The site on this anti-sigma factor antagonist, from an Acidobacteriota bacterium, posed a problem of mixed chemistry. Its largely helical surface placed leucine, isoleucine and alanine side chains near arginines and a lysine, so a binder had to cover nonpolar groups without stranding charged ones away from water.

The target sequence was: MGSQTMPLEITQRETNGIYLLALKGRLVLGQENGGLLAMTDNLLASGATRIVINLEQVNYVDSAGLGALIEIHRKTKAKGGGLKLCNLGPNLRRALEIARLLPIFETCPTETAAVASF

The starting design was a 90-residue minibinder: SKSNKKWKIRLEIKKDDGIWYVVPVIYDGDGDPLYAGRFEFENITEKDLERVLKFVEKVLDKYGASKEDRKAFKKEAKKLRKEFKKLLKQ

Predicted complex (target, then binder):
Amino acid sequence: MGSQTMPLEITQRETNGIYLLALKGRLVLGQENGGLLAMTDNLLASGATRIVINLEQVNYVDSAGLGALIEIHRKTKAKGGGLKLCNLGPNLRRALEIARLLPIFETCPTETAAVASF
Amino acid sequence: SKSNKKWKIRLEIKKDDGIWYVVPVIYDGDGDPLYAGRFEFENITEKDLERVLKFVEKVLDKYGASKEDRKAFKKEAKKLRKEFKKLLKQ
């Protein structure tokens, strides 16, 4: 399947050593070849440990997308930092609830709240 | 680490708003999630359930499940099959 049918756009910003990744589209790419995982691996390799993922513009997640979030959570935790999620829409929040992952992830209403909670 | 802690394997099936969900979750020995799935079906069959269970076995292979963890999976799969049959009678 070509990349044109399932693009995930990722915008990266940084503030006070915290990396903010704003995602737009569908979170359905696999962990091995996903742009999100490649970007977070690069951040972690460069010394980043604290990541905020803004999900405001994410409208769908499948099992591969859940796996990507779990992998980032585990990798940031292993480096002594953490992953925070913010701006969860009702569909994505429901997906996390169904998979029993909502208590595992730290979720914040906004990017500002997520940054402040570090 | 040399932890003797077993993985925790949760296999759930539920119906919500007309959609069937099969939800396998695997936690490592420290209680952190290792894998989570969410499989959706409009009309789930026994064959669909078995396909999900076979997929989870491959996940166990990928993450190097111990013999003990595999026995735990078989036990949870048996519970899931019983729950599935119970839900079909409702």

All structures and outcomes here reflect a prediction model's assessment of the interface, and none was measured in a laboratory. A script chose the replacements, always in the binder, and each variant was built from and compared with the incumbent, the best design up to that point.

## Variant 1: V23G

V23G, in the second strand, was predicted to bind worse than the starting design. The valine had rested against target I98 and A99, and with glycine the binder could not be placed reliably. Removing the side chain probably cost both nonpolar contact and strand rigidity. Valine was retained.

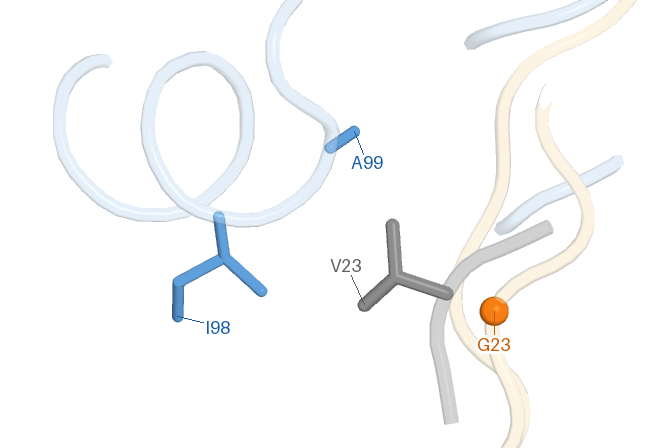
V23G beside target I98 and A99, with the old side chain in gray, the new residue in orange and target residues in blue. These views use one predicted model apiece and draw its polar contacts as dashes; a bond that most other predictions lack is treated as absent in the text.

## Variant 2: E46K

E46K was predicted to be tolerated, with no advantage, and was not kept. Neither residue made a lasting contact with the target from this position in the first helix, which may explain why reversing the charge mattered so little.

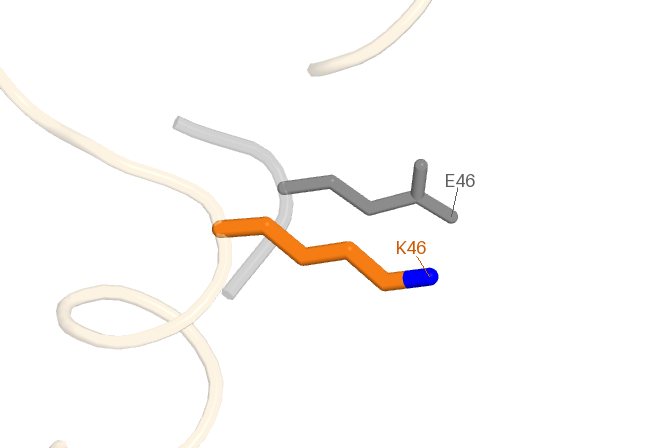
E46K, with no target residue near enough to draw.

## Variant 3: V59A

V59A scored level with the starting design, which remained the incumbent. This position in the first helix also lay outside the interface, so shortening its side chain sacrificed no persistent target contact.

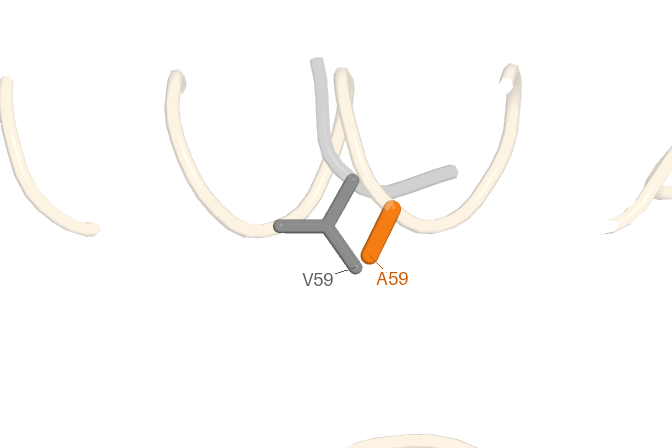
V59A, with no target residue in range.

## Variant 4: E12S, D16E, V23L, P33A

The combination of E12S, D16E, V23L and P33A was expected to be a weaker binder and was discarded. In the first strand, binder E12 and D16 had formed salt bridges with target R100 and R94, respectively. Binder V23 had met target I98 and A99, while the loop residue P33 lay against target I70, L101 and I104. No dependable binding arrangement emerged, and the loss could not be assigned to any one replacement.

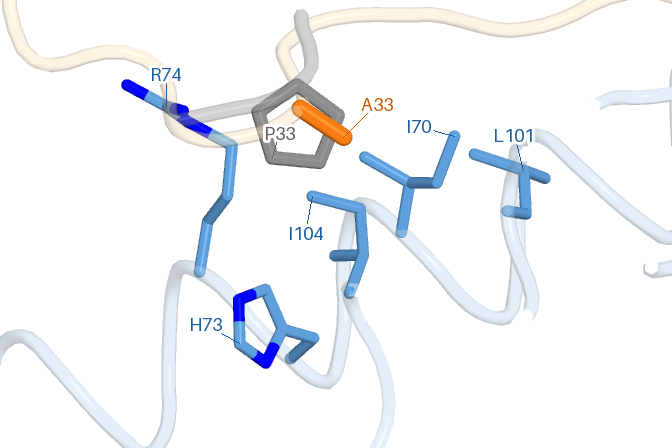
P33A among target I70, H73, R74, L101 and I104.

## Variant 5: D32S

D32S was predicted to be damaging. This loop aspartate had formed a hydrogen bond with target H73 and salt bridges with R74 and K77, whereas the serine variant had no trustworthy placement. Serine is shorter and neutral, which suggested that this basic patch favored a carboxylate. Aspartate stayed.

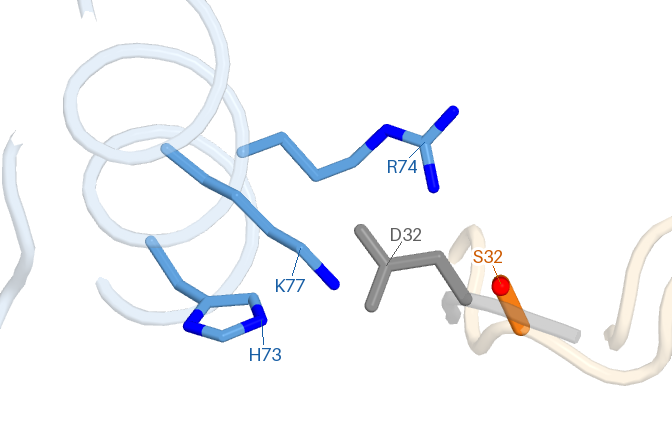
D32S beside target H73, R74 and K77.

## Variant 6: R38T

R38T, in the third strand, scored about the same as the incumbent and was not adopted. Arginine had donated a hydrogen bond to the backbone of target V61 and lain against A95 and I98. Threonine exchanged these contacts for one with target L66 but kept the backbone hydrogen bond to S63. The arginine side chain therefore appeared dispensable.

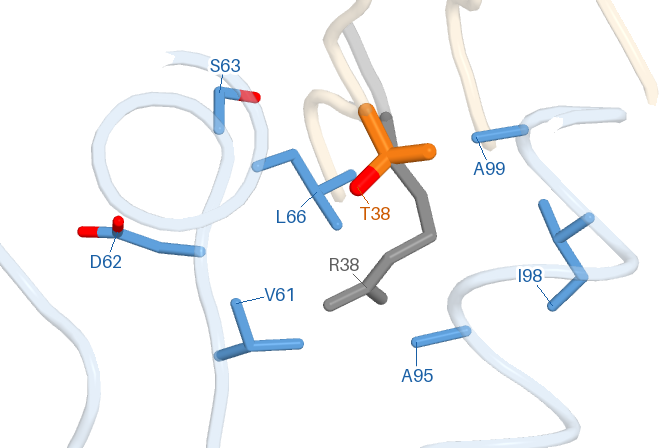
R38T with nearby target residues, including V61, S63, L66, A95 and I98.

## Variant 7: K14H, Y21P, V25L, R38K

Together, K14H, Y21P, V25L and R38K scored below the incumbent and were dropped. Binder K14 had sat near target R100, Y21 had contacted target I98, V25 had grazed target A99, and R38 had reached target V61, S63, A95 and I98. The new complex was too uncertain to yield contacts. Proline lacks the amide hydrogen used in strand pairing, making Y21P a plausible cause, although it was not tested alone.

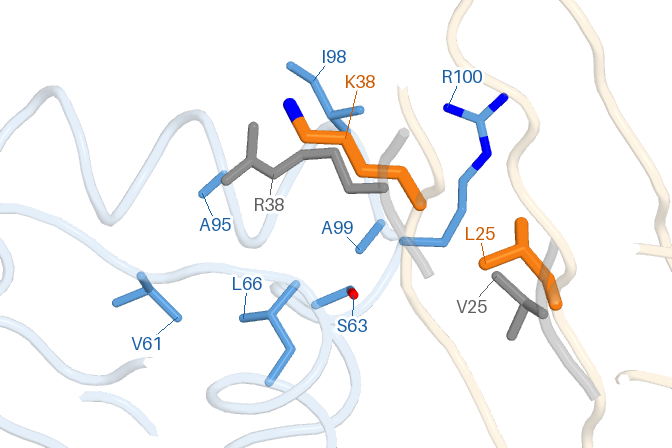
R38K and V25L near target V61, S63, A95, I98 and A99.

## Variant 8: K14R, R38L, F39Y, V59A

The variant carrying K14R, R38L, F39Y and V59A was predicted to bind far better and became the incumbent. Binder L38 gave up the hydrogen bond to target V61 but preserved the backbone bond to S63 and the contacts with A95 and I98. Binder Y39 gained a contact with target S63, while R14 stayed near the like charge of target R100 and A59 remained outside the interface. Binder V23 and P33 lost touch with target I98 and L101, respectively.

Leucine may have suited the nonpolar patch better than a charged arginine, and tyrosine may have extended the interface. Only V59A had been tested alone, without effect, so the gain belonged to the set.

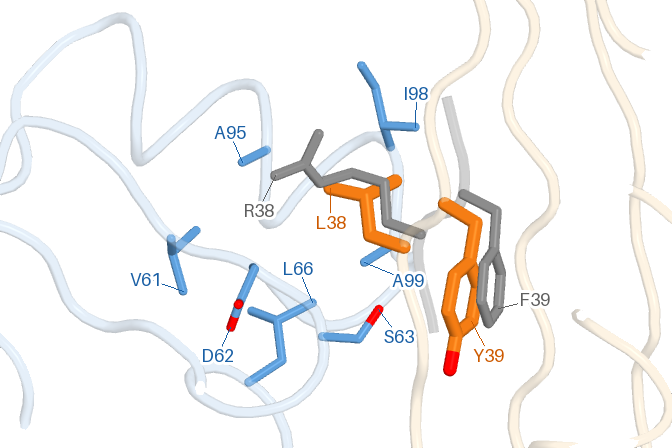
R38L and F39Y near target V61, S63, L66, A95 and I98.

## Variant 9: K6P

K6P was equivalent to the new incumbent by the score and was not carried forward. Neither residue in this loop engaged the target. Binder V23 regained its contact with target I98, to no evident benefit.

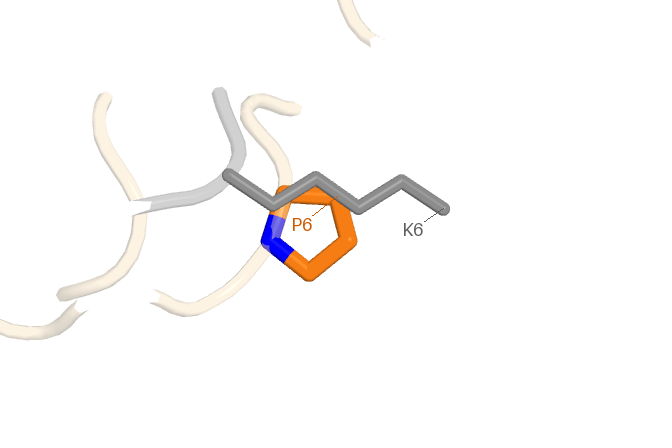
K6P, with no target residue close enough to show.

## Variant 10: V22I

V22I was predicted to be advantageous and was adopted. Neither side chain at this second-strand position held a target contact, but new ones appeared elsewhere. Binder R14 formed a hydrogen bond to the backbone of target I98, binder D16 met the same residue, and binder L38 reached target A99. The slightly larger side chain may have acted indirectly, by adjusting how the sheet sat against the target.

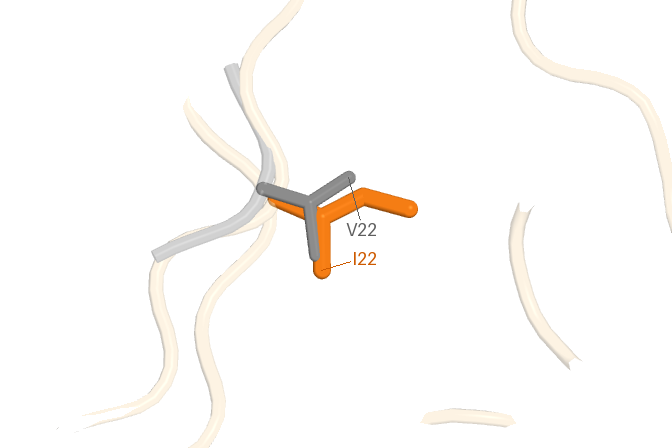
V22I, with no target residue within drawing distance.

## Variant 11: S3P

S3P scored on a par with the incumbent, which was retained. Both serine and proline stayed clear of the target in this loop near the amino terminus, so stiffening it apparently offered nothing.

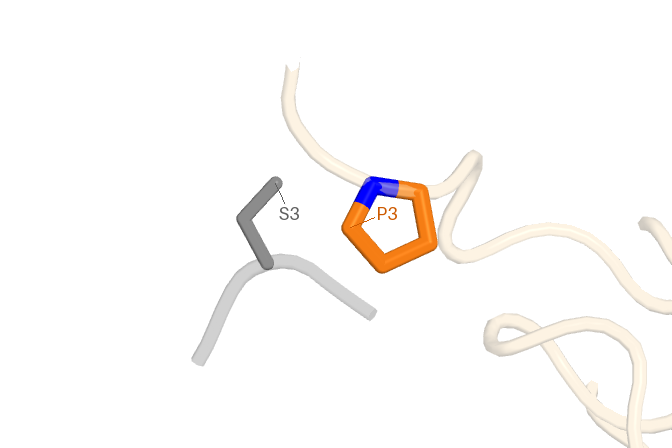
S3P, with the earlier binder superimposed on the new pose and no target residue in range.

## Variant 12: R14Q, D32E, P33L, G37L

With R14Q, D32E, P33L and G37L, the design was expected to be a much weaker binder and was rejected. Binder R14 had engaged target I98, D32 had held target H73, R74 and K77, P33 had fitted against target I70, L101 and I104, and G37 had skimmed target S63. No reliable complex was obtained. Added bulk at positions 32, 33 and 37 may have prevented a close approach, but the individual effects were unresolved.

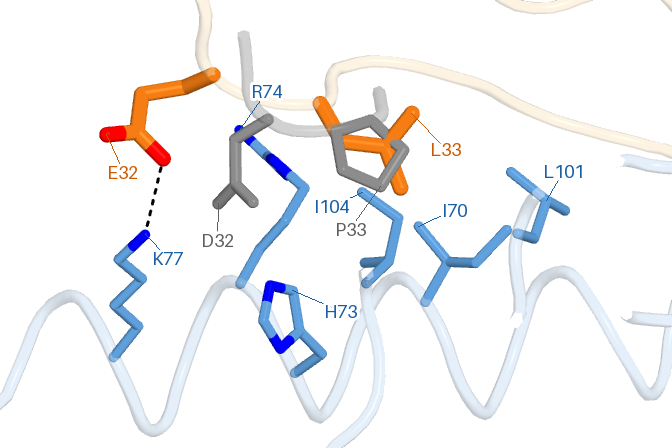
P33L and D32E among target I70, H73, R74, K77, L101 and I104.

## Variant 13: P33Y

P33Y scored far below the incumbent. Tyrosine kept the backbone hydrogen bond to target R74 and the contact with I104, but lost I70 and L101. The adjacent binder D32 lost its bonds to target H73 and R74, and binder L38 left target I98, although binder V23 gained target L101. Proline was retained, and its compact ring probably both fitted this surface and held the loop in shape.

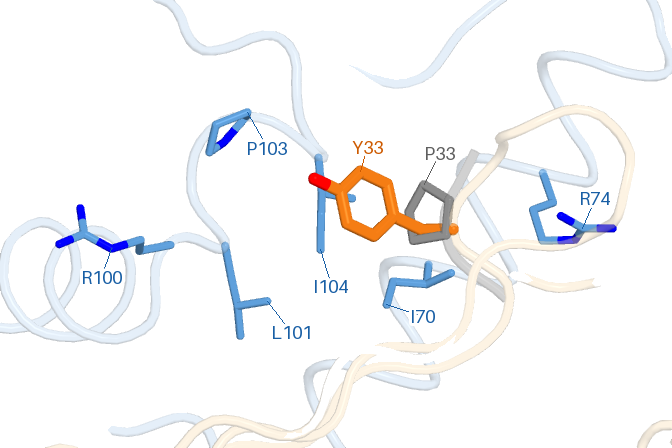
P33Y near target I70, R74, L101 and I104.

## Variant 14: V23A, P33V, L38I, Y39F

The set V23A, P33V, L38I and Y39F was inferior by the score and was not kept. Binder A23 still touched target A99, and F39 still touched target S63, but V33 lacked the contact with target L101 and I38 lacked that with target I98. New contacts from binder R10 to target A99 and R100 did not compensate. Thinner coverage of the nonpolar surface was a possible cause, although no replacement was isolated.

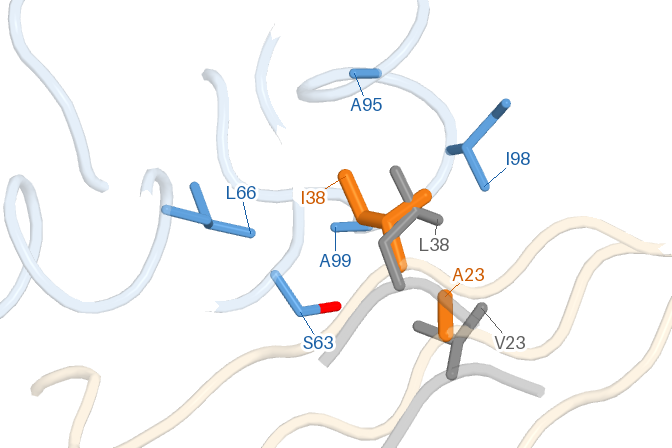
L38I and V23A beside target S63, L66, A95, I98 and A99.

## Variant 15: G37N

G37N, in the third strand, was predicted to be severely damaging, and glycine stayed. Asparagine made fuller contact with target S63, but binder L38 lost its backbone hydrogen bond to that residue and its contact with target A99. Binder D16 also parted from target I98, while binder R10 gained a hydrogen bond to the backbone of target A99. A side chain here probably displaced the strand from its close fit.

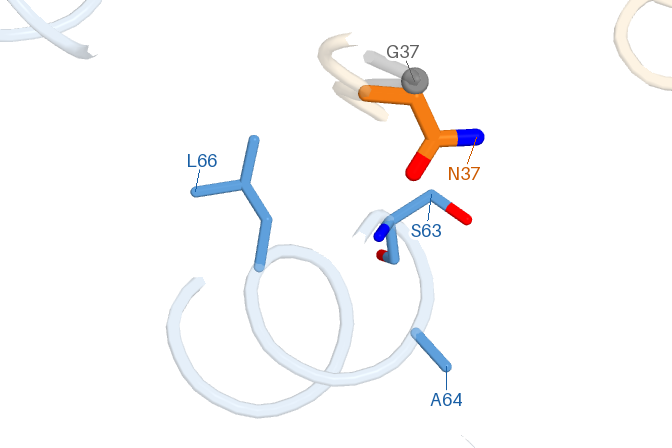
G37N beside target S63, A64 and L66.

## Variant 16: D16N, D28G, G37S, L38M

The variant combining D16N, D28G, G37S and L38M was predicted to bind far worse and was discarded. Removing the two aspartates eliminated their salt bridges to target R94 and R74, and binder D32 and P33 also lost their bonds to target R74. Binder S37 formed a hydrogen bond to the backbone of target S63, but M38 lost its own bond to S63 and exchanged target L66 and I98 for L101. Lost charge pairing and a shifted strand could both have contributed, despite some contacts gained elsewhere.

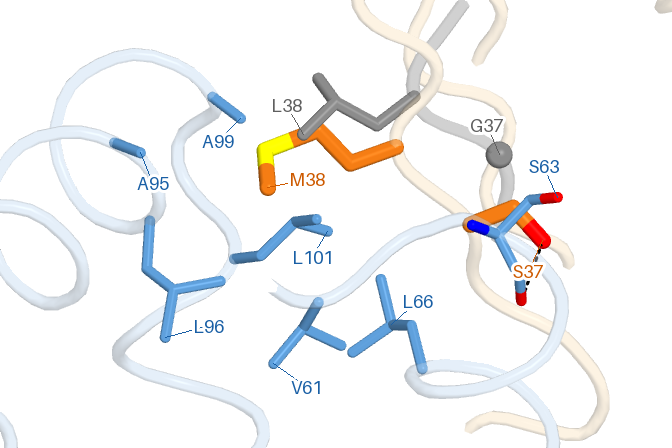
L38M and G37S near target S63, L66, A95, A99 and L101.

## Variant 17: E40P, F41Y, D61K, A72I

Jointly, E40P, F41Y, D61K and A72I were superior by the score, and all four were carried forward. Binder E40 had only brushed target Y60. None of the new residues, in the third strand (P40 and Y41) or the two helices (K61 and I72), touched the target consistently. The contacts did not explain the gain.

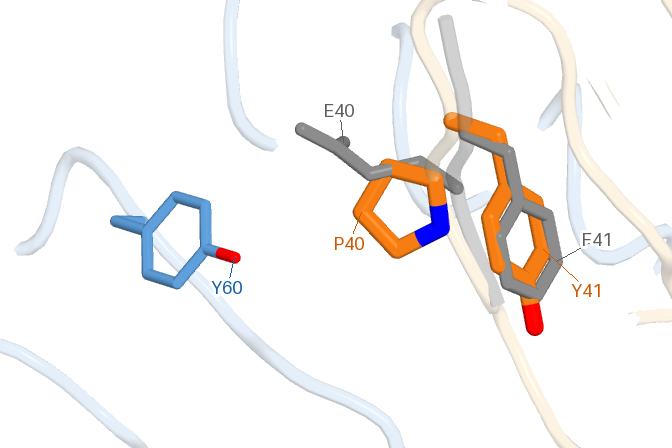
E40P and F41Y near target Y60.

## Variant 18: V56A

V56A was predicted to be tolerated but brought no improvement, so the incumbent stood. Neither valine nor alanine reached the target from this position in the first helix.

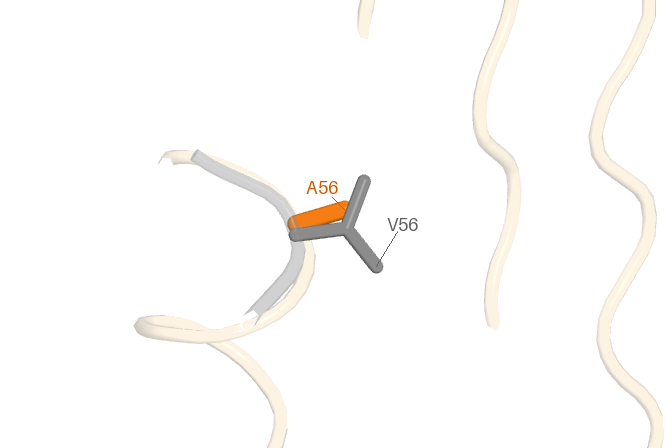
V56A, with no target residue near enough to appear.

## The final design and the target's preferences

Variant 17 was the best design overall, with a confidently modelled interface, and was expected to be a far stronger binder than the start. It carried K14R, V22I, R38L, F39Y, E40P, F41Y, V59A, D61K and A72I.

Its sequence was: SKSNKKWKIRLEIRKDDGIWYIVPVIYDGDGDPLYAGLYPYENITEKDLERVLKFVEKALKKYGASKEDRKIFKKEAKKLRKEFKKLLKQ

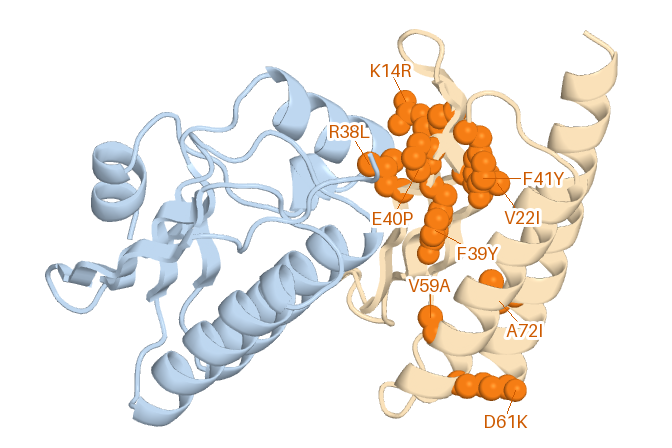
The final complex, with the target in pale blue, the binder in pale orange and side chains that differ from the start as orange spheres.

The predictions favored a sheet that laid nonpolar side chains over the target's hydrophobic surface. Binder Y21, V23 and L38 together covered target A95, I98 and A99, while binder P33 and A36 covered target I70, L101 and I104. Single replacements supported valine over glycine at position 23 and proline over tyrosine at 33, and every variant lacking that proline fared worse. Binder R14, L38 and Y39 were favored as part of a group, whereas I22 helped on its own without touching the target.

Around this center, the favored design paired carboxylates with the target's basic residues: binder E12, D16, D28 and D32 met target R100, R94, R74 and K77, respectively. Of these, only D32 was tested alone. Glycine was preferred at binder position 37, probably because it left room for the backbone hydrogen bond from position 38 to target S63. On these predictions, the changes to avoid were removing the acidic partners, stripping the side chain from position 23, replacing the proline at 33 and adding bulk at 37.